# Side-chain substitutions in a minibinder against an Arsenicicoccus SRPBCC protein

A tryptophan on a strand marks the binding site of this SRPBCC family protein from Arsenicicoccus, amid a mix of nonpolar, polar and charged residues. A 63-residue minibinder was altered against it, with each round building on the best design so far. All structures and changes in binding described here were computed, not measured.

Target sequence: MSEHRRTVTVHAPADVTFGYLRDPRHLPDFMPRMRRVEPHDDGTVTVTAVVTPDGTRELEVQGTAWLEVDQEARAMRWGSERHSYRGSLTVGGDVGGDVERATESTVEISLSTEHGDPATIDAGLDRALEAIAARIEALA

Starting binder: MRYKVNIKLKGEEVELTLEEIKTIYRQLKRKFEETFGGHPFRSRLYYDLEKILEEEEERRRRQ

Co-folded model of the target and the binder:
């Protein structure tokens, strides 16, 4: 089991940042390996990706996960019951103090997993956080 | 040799050769490592392919 925690600053208010991130259908916008994500009423999501078994023929493959959103905490959690994989995302930022300074927020991702090379996972998290920041800032 | 593999949540099977399984496994592993540690792709499929590859490796060592 390895633990990972990575953070990025986003030049957007926390409610804008979390408002974008809480909708899992946006994941393909910054996760290029996902073709689409379908949320369900039971708190699960289905993720579709594409593989090419012979380099040309495309096959869609699917996975599922649970996803919980806590709007008040600006937090999301996800995972799978079949193995000890868990993740969380928290958006931090000014929540009611100086509104004129509420132009930046932070996105922190925490991940606990049994598999993968830790350095490769950390680099992937950094790339994902950079893509998140770039995407949200482009929407402003 | 062909293996029957379930690629979707509800029963779709395809037949794949060992080389095609190796290819898909590498693609899924890369998706794992490039996407939040592979959260959505730590699926039943990934582990099914891994088991097939491990069993084939053991069989070849015994020949």
């Amino acid at each position: 089991m390895s633990e990972h925690r990575r953070t990025v600053t986003v030049h957007a208010p926390a409610d804008v940042t979390f408002g974008y991130l809480r909708d899992p259908r946006h994941l393909p916008d910054f996760m290029p390996r996902m073709r689409r994500v379908e949320p369900h009423d039971d708190g699960t999501v289905t993720v579709t990706a594409v593989v090419t078994p012979d380099g040309t023929r495309e096959l869609e493959v699917q996975g599922t996960a649970w996803l919980e959103v806590d709007q008040e905490a600006r937090a999301m959690r996800w995972g799978s019951e079949r193995h000890s994989y868990r993740g969380s995302l928290t958006v931090g930022g000014d929540v009611g103090g100086d509104v004129e300074r509420a132009t930046e927020s932070t996105v922190e991702i925490s991940l606990s997993t049994e598999h993968g090379d830790p350095a490769t996972i950390d680099a992937g998290l950094d790339r994902a956080l950079e893509a998140i920041a770039a995407r949200i800032e482009a929407l402003a | 040799m062909r293996y029957k593999v379930n690629i979707k949540l509800k029963g779709e099977e395809v037949e794949l050769t060992l080389e095609e399984i190796k290819t898909i496994y590498r693609q899924l592993k890369r998706k794992f490592e490039e996407t939040f540690g592979g959260h959505p792709f730590r699926s039943r499929l990934y582990y099914d392919l891994e088991k097939i590859l491990e069993e084939e490796e053991e069989r070849r060592r015994r020949q």

## Round 1: L16E/R44E

The predicted effect of L16E/R44E was strongly negative. Binder Leu16, on the second strand, had rested against target Pro53, while Arg44, on the second helix, grazed target Arg82. The variant could not be placed reliably on the target, so neither glutamate could be singled out as the cause.

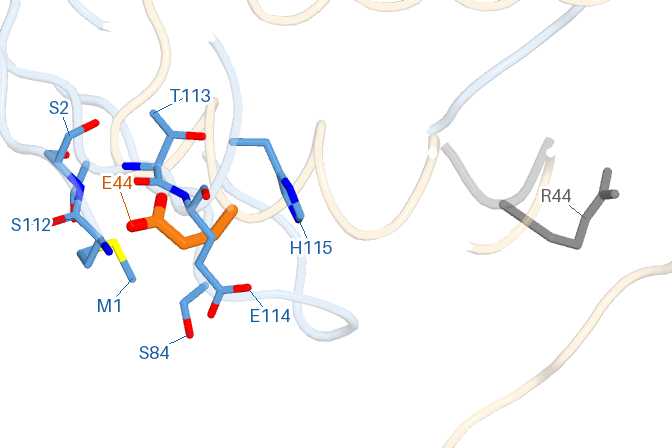
R44E overlaid on the earlier pose near target Ser84, Glu114 and His115, with the old side chain gray, the new one orange and target residues blue. These views use one predicted model apiece and draw its polar contacts as dashes; the text follows the consensus of the predictions, so the two can differ.

## Round 2: E20D

E20D was predicted to diminish binding sharply. Glu20, on the binder's first helix, had touched target Pro53 and formed a salt bridge with target Arg57, close to the target's acidic Asp54. Aspartate keeps the charge but is one carbon shorter, so reach may matter here, although no dependable pose emerged to confirm this.

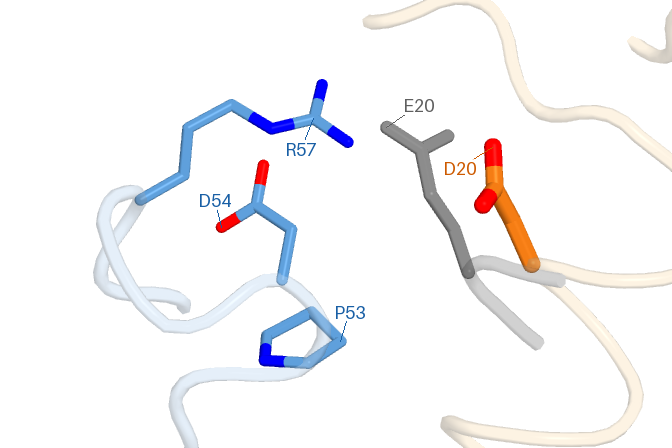
E20D beside target Pro53, Asp54 and Arg57.

## Round 3: L16Y/Q27M

L16Y/Q27M came out far behind in the prediction. Gln27, on the binder's first helix, had hydrogen-bonded to the backbone and side chain of target Thr52, a role methionine cannot fill. Tyrosine also added bulk where binder Leu16 had met target Pro53. Either change could have hurt, and the variant's placement was uncertain.

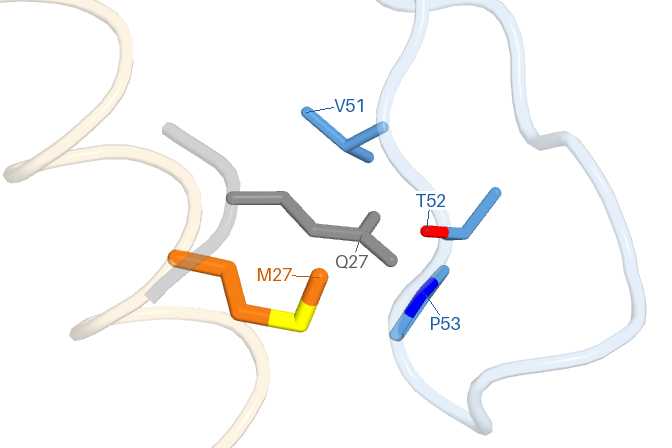
Q27M with target Val51, Thr52 and Pro53.

## Round 4: R42T

R42T left predicted binding about the same and was not kept. Arg42, on the binder's second helix, had leaned on target His115, whereas threonine only brushed target Ala49, Val61 and Gly63. Binder Tyr47 gained a hydrogen bond to that histidine, perhaps making up for the arginine.

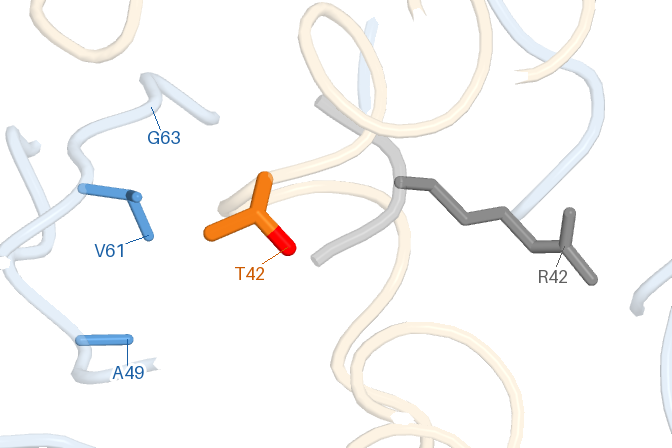
R42T near target Ala49, Val61 and Gly63, with the old binder overlaid on the new pose.

## Round 5: L28F/R44L

The L28F/R44L variant was predicted to bind much more weakly. Leu28, on the binder's first helix, had contacted target Val51, while binder Arg44 lay at the fringe of the interface. A rigid ring may have crowded the helix's contact face, but without a trustworthy pose this remained a guess.

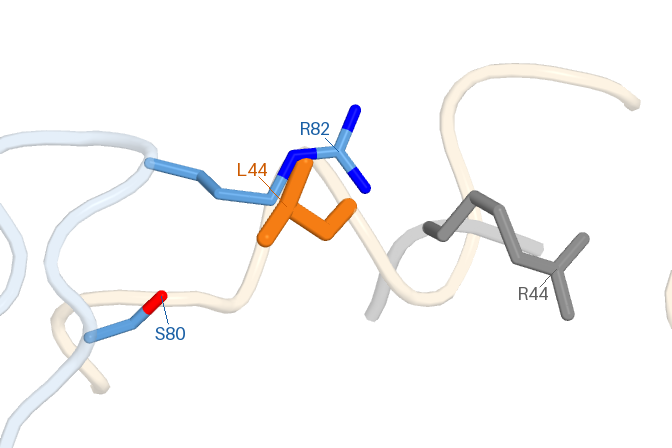
R44L overlaid on the earlier pose beside target Ser80 and Arg82.

## Round 6: R30E

The predicted effect of R30E was neutral. Arg30, on the binder's first helix, had sat near the like-charged target Arg33. Reversing the charge should relieve repulsion, but the glutamate found no steady partner, which may explain the lack of benefit. The starting design stayed in place.

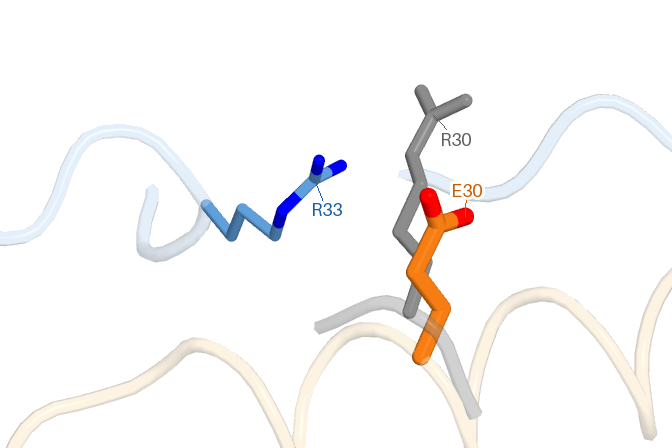
R30E next to target Arg33.

## Round 7: E20R/R30Y

E20R/R30Y was predicted to diminish binding greatly, and it yielded no reliable pose. Tyrosine removed a positive charge near target Arg33, while arginine replaced the binder's salt-bridge partner for target Arg57 with a like charge. Together with round 2, this pointed to the loss of binder Glu20, without clearing the tyrosine.

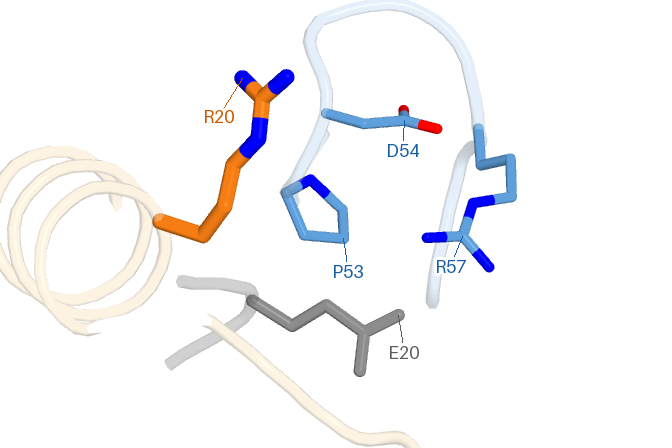
E20R with target Pro53, Asp54 and Arg57.

## Round 8: K31I/R42F

K31I/R42F came out ahead in the prediction and became the best design so far. On the binder's first helix, Ile31 kept the lysine's contact with target Arg33 but gave up target Ala49 and a hydrogen bond to the target's Val50 backbone.

Binder Phe42 traded target His115 for the target's strand residues Val47, Ala49, Val61, Gln62 and Gly63. A broad ring plausibly covers this largely nonpolar surface better than threonine did, though neither substitution was tested alone.

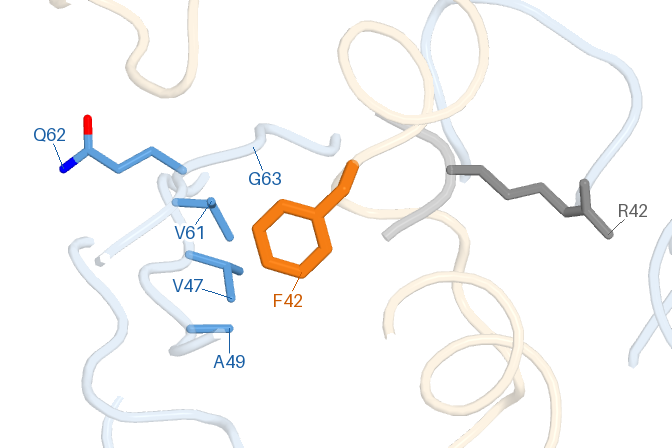
R42F against target Val47, Ala49 and Val61, with the old binder overlaid on the new pose.

## Round 9: R44Q/Y47L

R44Q/Y47L, both on the binder's second helix, had a negative predicted effect. Gln44 replaced glancing contacts with hydrogen bonds to target Arg82 and His83. Binder Leu47 still touched target His115 but lost the tyrosine's hydrogen bond to it. That loss may have outweighed the gains, but the contacts did not clearly explain the result.

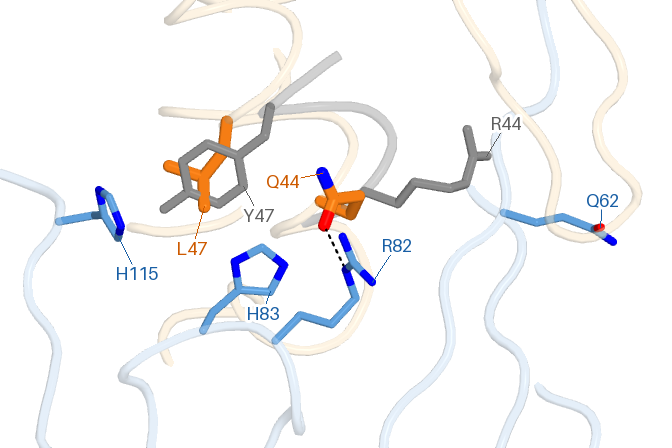
R44Q/Y47L among target Gln62, Arg82, His83 and His115.

## Round 10: K8Y/I24G

With K8Y/I24G, the binder was predicted to bind more weakly. Its loop residue Lys8 had lain against target Glu60 and Gln62, and tyrosine only skimmed the latter. On the binder's first helix, glycine gave up most of Ile24's packing against target Val51 and Pro53. Glycine also tends to destabilize helices, a possible further cost.

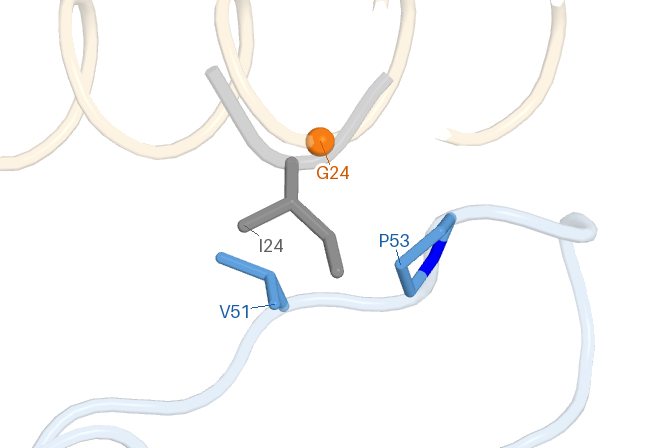
I24G facing target Val51 and Pro53.

## Round 11: E33S

E33S came out level in the prediction and was set aside. Glu33, on the binder's first helix, had touched target Thr120 and hydrogen-bonded to the backbone of target Asp117. Serine retained only the threonine contact, suggesting that the hydrogen bond added little.

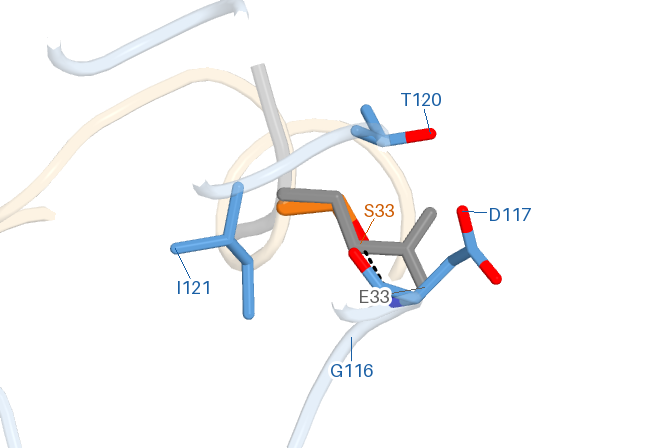
E33S near target Gly116, Asp117, Thr120 and Ile121.

## Round 12: F36G

F36G was predicted to diminish binding. From the loop between the binder's helices, Phe36 had nestled among target Leu27, Phe30, Met31, Trp78, Ile109 and Ile132. Glycine made only faint contacts, including one with target Leu125, and probably left this hydrophobic pocket underfilled.

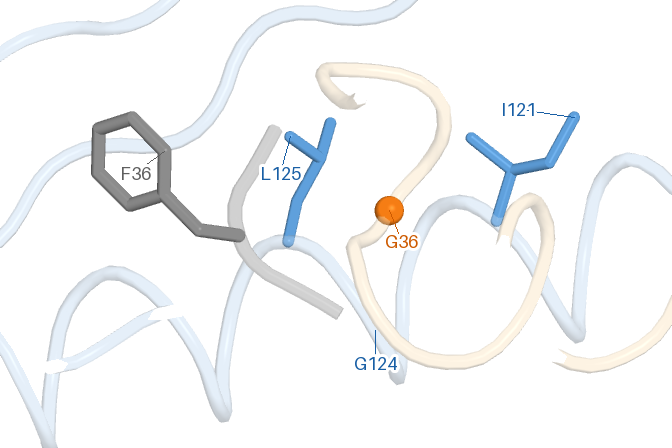
F36G near target Ile121, Gly124 and Leu125, with the old binder overlaid on the new pose.

## Round 13: I7M/I24F

I7M/I24F fell far behind in the prediction. Binder loop residue Ile7 had touched target Leu59 and Val61 and shared a backbone hydrogen bond with target Gln62, none of which methionine maintained. Binder Phe24 kept target Val51 and Pro53 and added Val61, but binder Glu20 lost its salt bridge. The larger ring may have displaced its neighbors, though the two effects could not be separated.

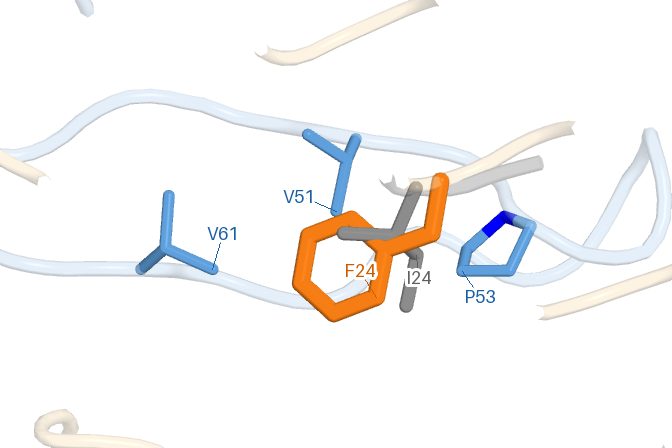
I24F with target Val51, Pro53 and Val61.

## Round 14: G37M

G37M was predicted to boost binding and was carried forward. Gly37, beside Phe36 in the binder's loop, had scarcely reached the target. Methionine extended to target Leu27, Met31, Leu67 and Trp78. The gain belonged to this substitution alone, most likely because a flexible, nonpolar side chain filled hydrophobic space that glycine had left open.

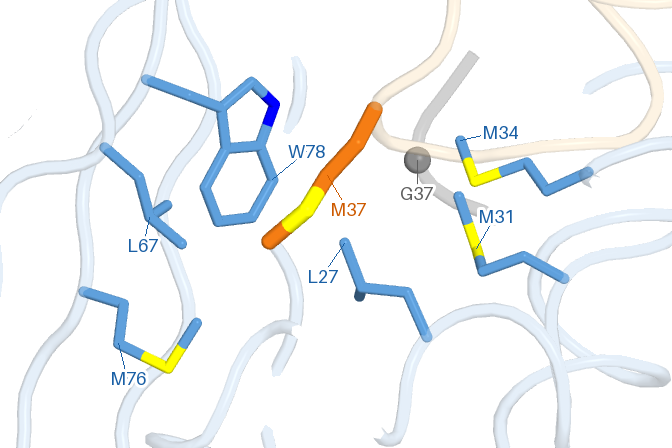
G37M among target Leu27, Met31, Leu67 and Trp78, with the old binder overlaid on the new pose.

## Round 15: L9P/T35D

The L9P/T35D variant was predicted to bind more tightly, and both loop substitutions were kept. Binder Leu9 had contacted target Gly63 and Thr64, whereas proline met target Gln62. Binder Thr35 had touched target Met31 and Pro32; aspartate kept the methionine and engaged target Arg33 through a salt bridge and a hydrogen bond to its backbone. Charge pairing, loop stiffening by proline, or both could have helped.

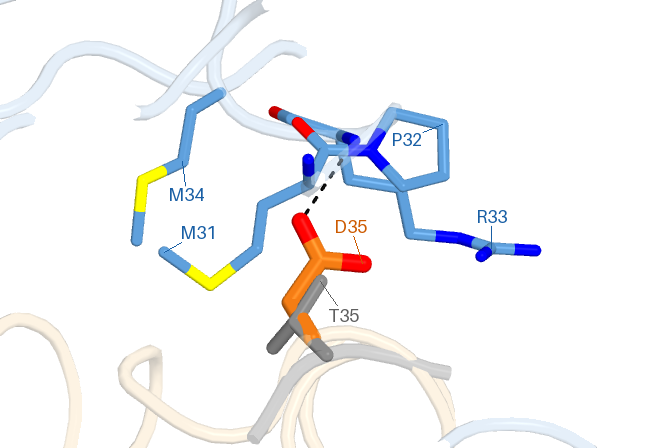
T35D beside target Met31, Pro32, Arg33 and Met34.

## Round 16: H39F/F41A

H39F/F41A, on the binder's second helix, made little difference to predicted binding and was not adopted. Phe39 kept the histidine's contact with target Tyr85 and added target His83 and His115. Binder Phe41 had spanned a patch including target Met34, Val45, Val47 and Ala65, of which alanine retained only Val47. Gain and loss may have cancelled.

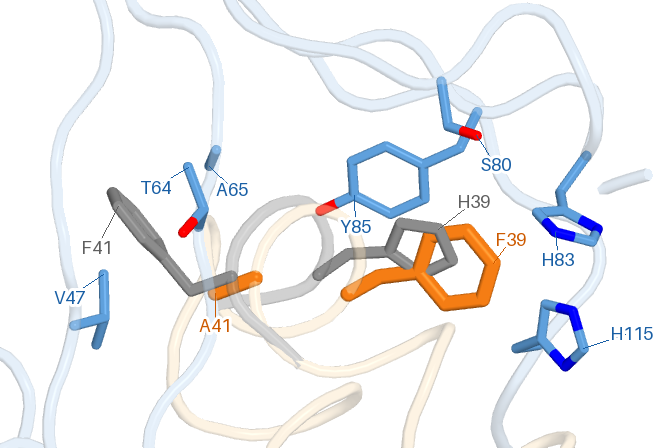
H39F/F41A with target Val47, Ala65, His83, Tyr85 and His115.

## The final design: L9P/K31I/T35D/G37M/R42F

The best design overall combined the substitutions from rounds 8, 14 and 15. It was predicted to bind much more tightly than the start, with a confidently modelled interface.

Final binder: MRYKVNIKPKGEEVELTLEEIKTIYRQLKRIFEEDFMGHPFFSRLYYDLEKILEEEEERRRRQ

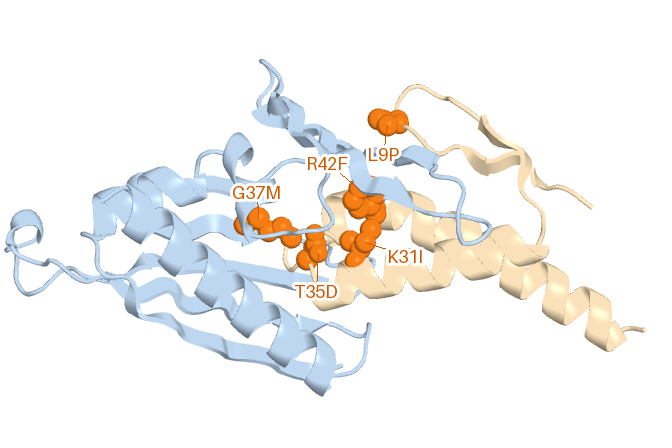
The final complex, with the target pale blue, the binder pale orange and the substituted side chains as orange spheres.

## What this target wants from a binder

The predictions favored large nonpolar side chains in the pocket around target Trp78. Binder Phe36 and Met37 were each supported by a single substitution, and glycine did worse at both positions. Binder Phe41 and Phe42 covered the strand surface around target Val47, although Phe42 arrived with Ile31, and Phe41 could be traded away when Phe39 was added.

Around this core, the favored design matched the target's arginines with acids: binder Glu20 for target Arg57, and binder Glu34 and Asp35 for target Arg33. It also retained the binder's Ile7 and Ile24 for aliphatic packing, and its Gln27 and Tyr47 for hydrogen bonds, though these four were tested only in paired substitutions.

The predictions argued against shortening binder Glu20 and, less directly, against reversing its charge or putting glycine or bulky rings at binder positions 24 and 28. Polar swaps at binder positions 30, 33 and 42 offered no predicted benefit, while the clearest gain came from giving the loop a side chain that reached hydrophobic target residues.